# Substitutions in a minibinder against a putative metallo-hydrolase

The target was a putative metallo-hydrolase from Bacteroidota.

Target sequence: MELKTFYFNALRTCCYLVYDQTGHCIIIDPGCFGHTEEQRLAGYILNNNLNPLYIVNTHCHFDHLMGLGFVRKTFNIPFRMHPLEIENLKRAANYAQLFGFYMIQPGSDYTALSDGEVLTFGNSELKVIHTPGHSPGSVCLYDTKGDVLFTGDLLFAGSVGRTDLPGGDYDQLMDSLSKKIGVLPHQTRIYPGHGPSSTLADEFAVNPYLQHLV

Starting minibinder: MREFLKKLSDEELKEYAREEAKEVLEYIKEHGYDDDDDEDDELKKMLSNLREATYYAMYRFHKKM

Predicted complex (target, then binder):
């Protein structure tokens, strides 16, 4: 399984393009904003002869989906999210506009993610783990073979997702971290929605927000 | 920063966040940070300020709906 990280929009939101030797890929959290960033994403896909199968979002805060309309139109592929993100999806352009970000409100059509569902592309798989707390429908995506975890805004290098936005819940965040993420192999590498990659071992050892969970 | 943001009107908060976003984008362009920005402490500070302003505005806007 191969991974390309893009940092998109003014919030430097991570977009992950995940593919394998078949050239089939998925697009995680397409935050591309404006022509230059849209062309960086599309250009990489074309230059590497990749075949995008679908979009999957860890959650639907506006900075994680600013490029959703572009990707959907350009590649004619379905969009996957947890159903509890529907209010975030519907309000995305309104939230973006508050900060001078003009984005086209994407259509609200989606194919539901379910907890425990296995997403496939080429010969690769990602398991959906429902991890509410930062948002009600936040999910992580776990590579069952390669010890890779896409954490969205649940867990960052040195921090955790905030829980004071609409639909956030601190107790849910801590339960998700302890009961669903803390039980994974400690060498698992995390790829968050913002900032650098890390490992679960490092985060449970030194992340100030996780010290009481060890 | 949160106390400062609480004092802004809705229009002032929008303008503050817009200006912060412009500054981040200009800074990234000047430094050529397409894919490698995790060691720049100034960028980290700018992003922290922008994220706080953006998410506070999301919170405030949502409560008025």

Every structure and every effect on binding described here came from computational prediction, and none was measured.

1. In the presence of Lys14Leu, predicted binding appeared enhanced. In the binder's second helix, lysine had rested against target Leu98, while leucine reached both Leu98 and Phe99. A nonpolar side chain probably suited this greasy pair better than a charged one. Although binder His62 lost its hydrogen bond to target Tyr95, the variant became the current lead.

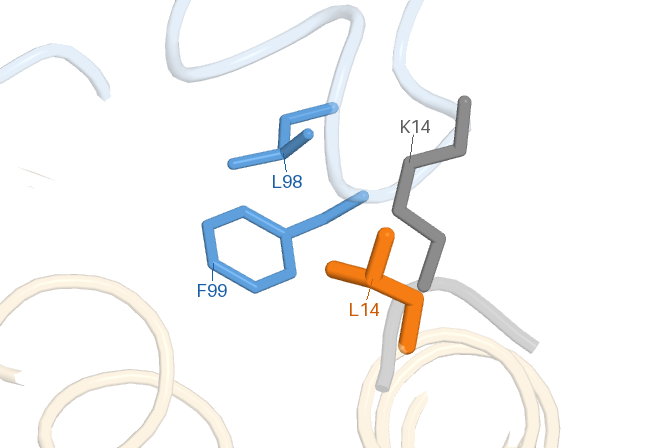
Lys14Leu beside target Leu98 and Phe99, with the old side chain in gray, the new one in orange and target residues in blue. Throughout, dashed lines are the polar contacts of just the one model drawn; some don't hold up in repeat predictions, and the text doesn't count them.

2. For the variant combining Arg18Tyr, Leu47Gln and Thr54Tyr, the predicted strength of binding shrank sharply. In the current lead, Arg18 on the second helix hydrogen-bonded to the backbone of target Leu98 and touched Phe99. On the third helix, Leu47 met target Leu11 and Arg12, and Thr54 met target Phe62 and Phe99. The variant could not be placed reliably, so its contacts were unknown, and no single substitution could be blamed.

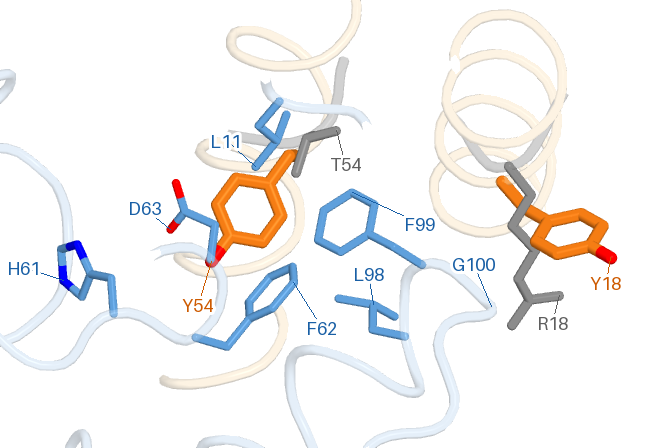
Thr54Tyr and Arg18Tyr, with target residues including Leu11, Phe62, Leu98 and Phe99.

3. The Leu14Val mutant was expected to bind about as well as the current lead. Valine kept target Leu98 but no longer reached Phe99, while binder Arg18 gained a hydrogen bond to the backbone of target Gln97. A smaller aliphatic side chain apparently sufficed, but leucine stayed.

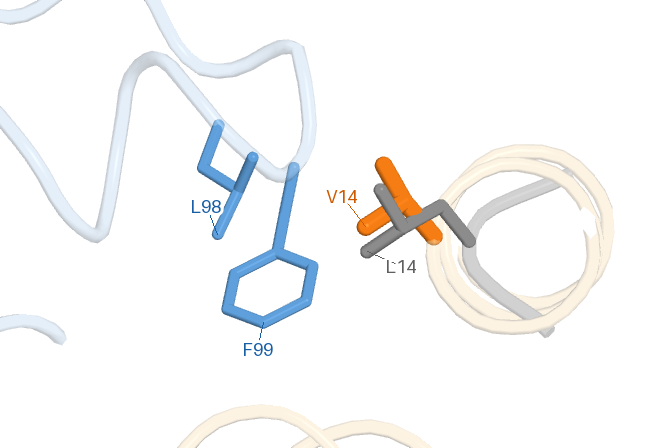
Leu14Val beside target Leu98 and Phe99.

4. I'd call Arg18Tyr with Leu50Tyr and Tyr56Asp a heavy loser for predicted binding. On the binder's third helix, Leu50 had nestled against target Ala10 and Leu11, whereas Tyr56 had only grazed target Arg162. No trustworthy arrangement emerged for the variant. Crowding at position 50 was plausible, but I couldn't separate it from the loss of binder Arg18 or the new charge at 56.

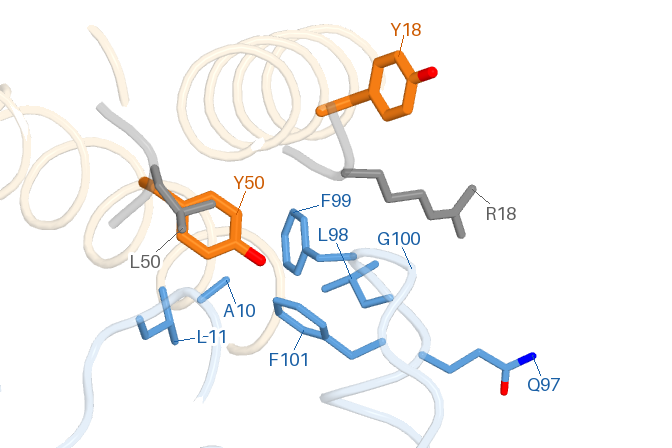
Leu50Tyr and Arg18Tyr, with target residues including Ala10, Leu11, Leu98 and Phe99.

5. When Ala57Gln was introduced, the modelled complex was much weaker. Alanine's methyl group, on the binder's third helix, had sat against target Phe99, and with glutamine the binder's placement became uncertain. My inference was that a long polar side chain did not fit beside that ring.

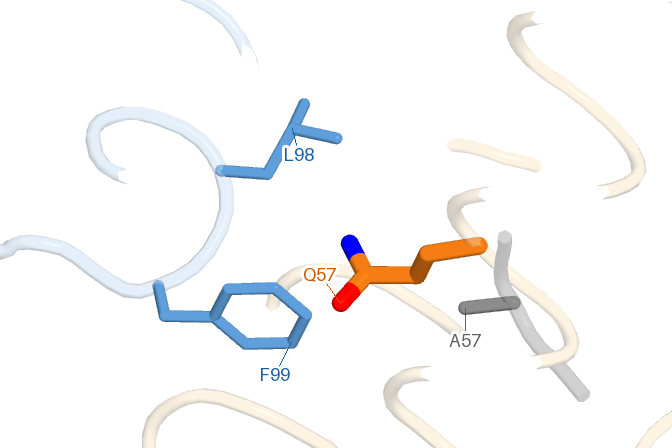
Ala57Gln beside target Leu98 and Phe99.

6. The next step was Lys6Glu: essentially no predicted change from the current lead. Neither residue at this first-helix position made lasting contact with the target, which probably explained why reversing the charge mattered so little. A backbone hydrogen bond between binder Asp34 and target Arg12 disappeared without evident cost. The substitution was not kept.

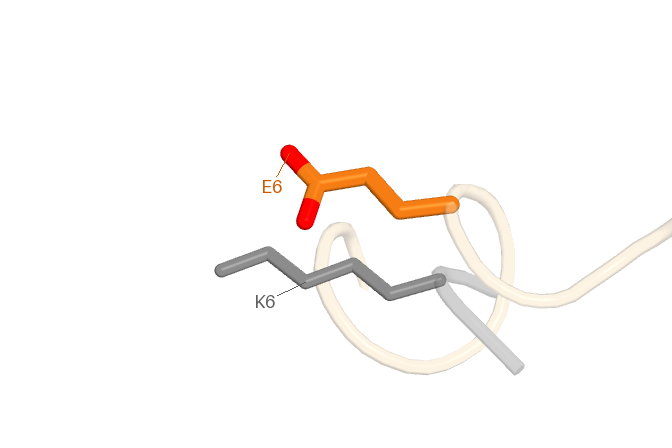
Lys6Glu, with no target residue near enough to be drawn.

7. In the presence of Leu14Phe, predicted binding appeared diminished. Phenylalanine touched target Leu98 and Phe99 just as leucine had, and binder Phe61 and His62 even gained contacts with target Tyr95 and Arg91, respectively. The contacts did not explain the decline, and leucine was retained.

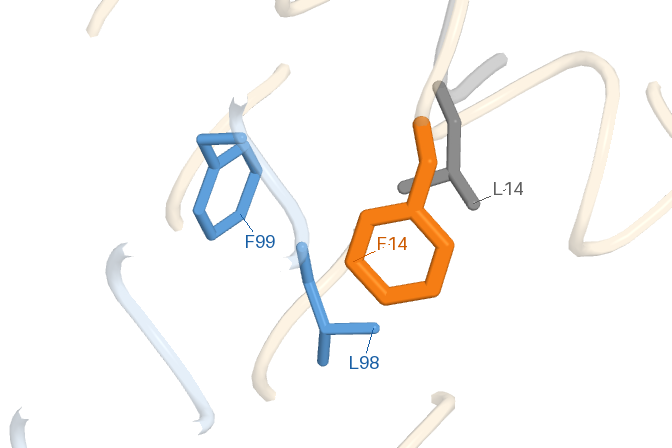
Leu14Phe beside target Leu98 and Phe99.

8. For the Leu25Val variant, the computed strength of binding fell steeply. Leucine had extended from the binder's second helix to target Ala10, which the shorter valine scarcely brushed. Lost reach was a likely cause, perhaps compounded by valine's lower preference for helices. New contacts from binder Arg51 to target Leu11 and from binder His62 to target Tyr95 did not compensate.

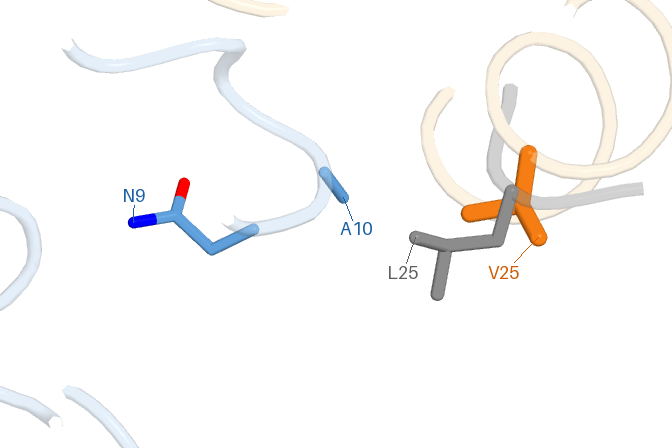
Leu25Val beside target Asn9 and Ala10.

9. The Thr54Val mutant was predicted to bind far more avidly than the current lead, and took its place. Both side chains lay against target Phe62 and Phe99. Valine has nearly threonine's shape, with a methyl replacing the hydroxyl, so the gain plausibly came from removing a polar group from an aromatic patch. In the binder's loop, Asp35 gained contact with target Phe6 and a hydrogen bond to the Tyr7 backbone. Binder Glu39 met target Arg12, while binder Asp34 lost its bond to that arginine.

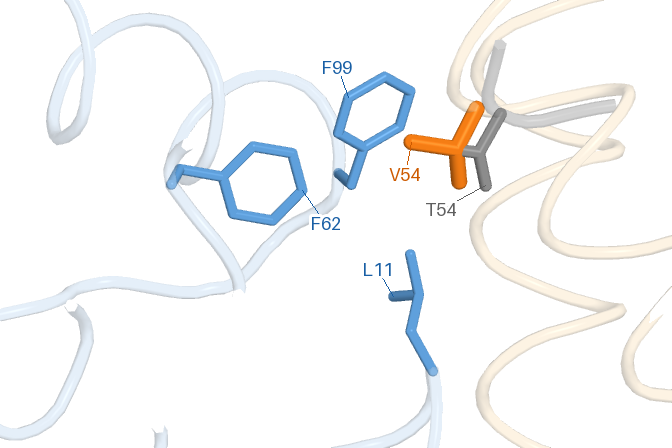
Thr54Val among target Leu11, Phe62 and Phe99.

10. I'd call Leu47Met a loser for predicted binding, by a wide margin. Leucine had touched both target Leu11 and Arg12, but methionine held only Arg12. The newly gained contacts of binder Asp35 and Glu39 also vanished, although binder Tyr59 now met target Asp164. Branched leucine may have filled this spot better than flexible methionine.

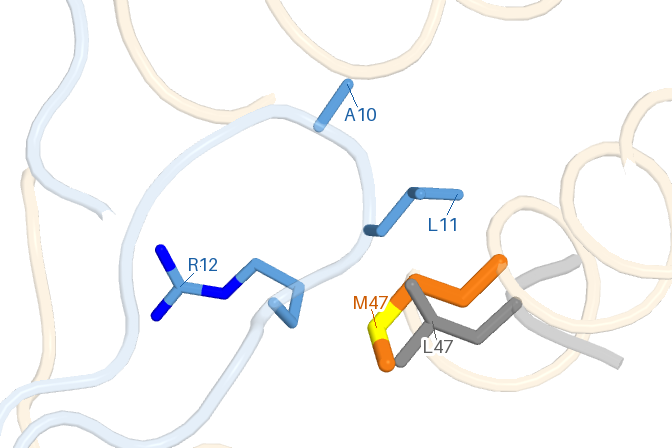
Leu47Met beside target Ala10, Leu11 and Arg12.

11. When Arg18Asn, Val54Ile and Phe61Tyr were introduced together, the modelled complex was far weaker. Asn18 hydrogen-bonded to the target backbone at Phe99 instead of Leu98. Ile54 touched target Leu11 as well as Phe62 and Phe99, and Tyr61, on the third helix, touched target Tyr95 as well as Leu98. However, binder Arg51, Met58 and Met65 lost their packing against target Leu11, Phe62 and Tyr95, respectively. Extra bulk may have shifted the helix, though no one substitution was isolated.

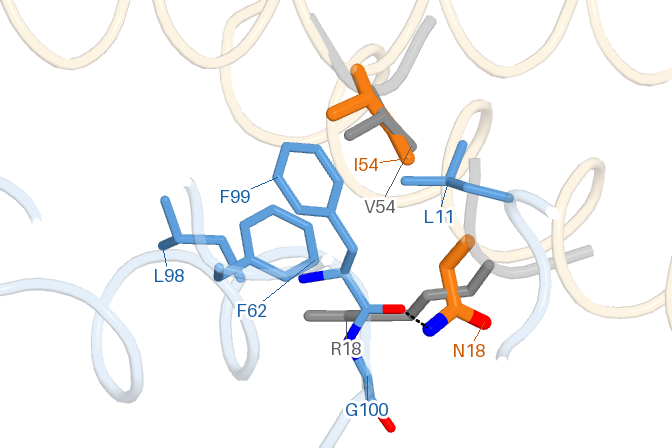
Val54Ile and Arg18Asn, with target Leu11, Phe62, Leu98, Phe99 and Gly100.

12. Then came Leu50Gln: a large predicted regression from the current lead. Leucine had covered target Ala10 and Leu11, and with glutamine the binder found no dependable position. The two side chains are similar in size, so polarity against a nonpolar surface seemed the likely problem.

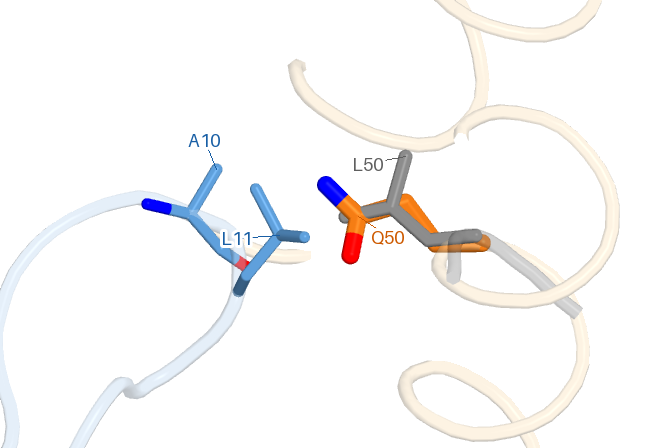
Leu50Gln beside target Ala10 and Leu11.

13. In the presence of Ala57Lys, predicted binding appeared greatly diminished. As with glutamine, replacing the alanine that faced target Phe99 left the geometry of the complex in doubt. Both results suggested a tight, nonpolar spot, although neither distinguished size from polarity.

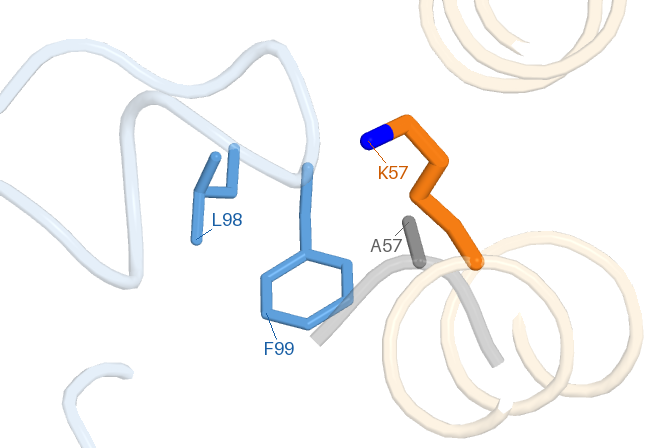
Ala57Lys beside target Leu98 and Phe99.

14. For the variant carrying Asp34Glu, Tyr59Asn and His62Tyr, the predicted strength of binding grew. In the binder's loop, Asp34 had only skimmed target Arg12, whereas Glu34 made a backbone hydrogen bond with target Arg40. On the third helix, Tyr59 had hardly met target Asp164 and Leu165, but Asn59 hydrogen-bonded to the former's backbone and leaned on the latter. Tyr62 kept histidine's contact with target Pro166 and traded its bond to target Tyr95 for packing and a backbone hydrogen bond with Arg91. Binder Tyr33 and Asp36 gained backbone hydrogen bonds with target Arg12, while binder Ile28 and Asp35 lost contacts. Better hydrogen bonding around the nonpolar core may have helped, but the credit belonged to the set, and all three were carried forward.

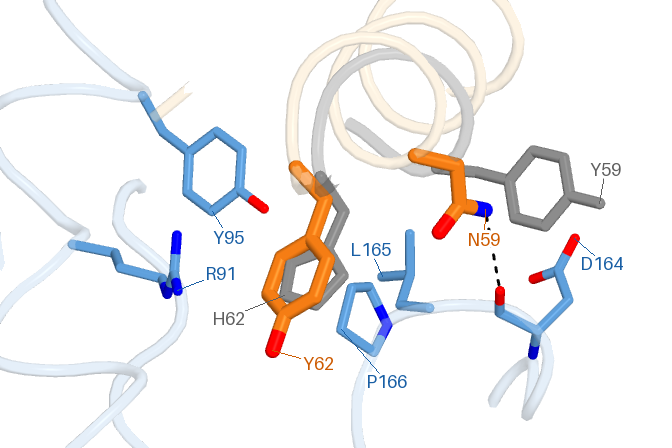
His62Tyr and Tyr59Asn, with target Arg91, Tyr95, Asp164, Leu165 and Pro166.

15. The mutant with Arg18Val, Glu34Asp and Val54Lys was expected to bind far less avidly than the current lead. Arg18 had hydrogen-bonded to target Leu98 and Glu34 to target Arg40, while Val54 had sat among target Leu11, Phe62 and Phe99. The new complex was too uncertain to read contacts from. I suspected the charge placed in that nonpolar patch, but the other two substitutions could have contributed.

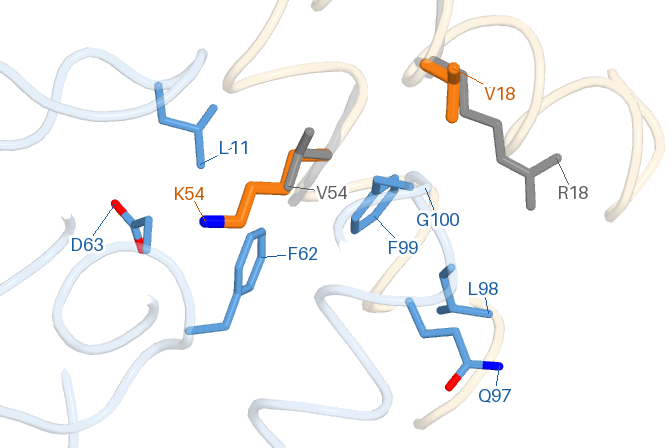
Arg18Val and Val54Lys laid onto the earlier design's pose, with target residues including Leu11, Phe62, Leu98 and Phe99.

The best design overall came from step 14. It carried Lys14Leu, Asp34Glu, Thr54Val, Tyr59Asn and His62Tyr, and was predicted to bind far better than the starting design, through a confidently modelled interface.

Final minibinder: MREFLKKLSDEELLEYAREEAKEVLEYIKEHGYEDDDDEDDELKKMLSNLREAVYYAMNRFYKKM

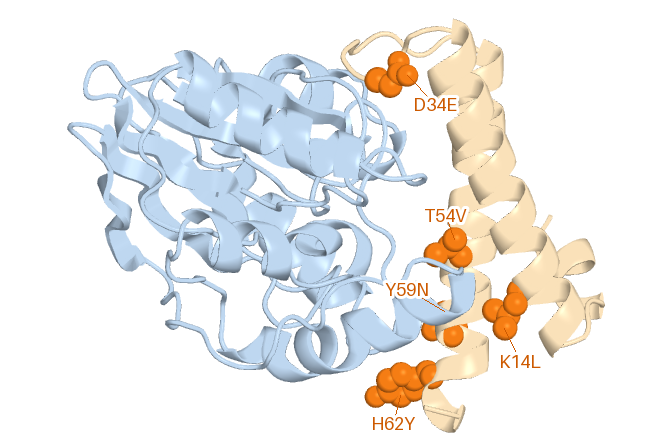
The whole final complex, with the target in pale blue, the binder in pale orange and the side chains that differ from the start as orange spheres.

So what did this target want from a binder? The predictions favored closely fitted nonpolar side chains over target Ala10, Leu11, Phe62, Leu98 and Phe99. On the binder, that meant valine at 54, alanine at 57, leucine at 25, 47 and 50, and leucine or valine at 14.

Around that core, they favored Glu34, Asn59 and Tyr62 as a group, in a design whose acidic loop faced target Arg12 and Arg40. Binder Arg18 seemed worth keeping, although it was never changed alone. Binder Arg51, Tyr55 and Met58 also lined the interface but went untested.

The predictions argued against long polar side chains at 50 and 57 and, less directly, against a charge or extra bulk at 54. Being nonpolar was not enough, either: phenylalanine at 14, valine at 25 and methionine at 47 all lowered predicted binding, so shape appeared to matter along with chemistry.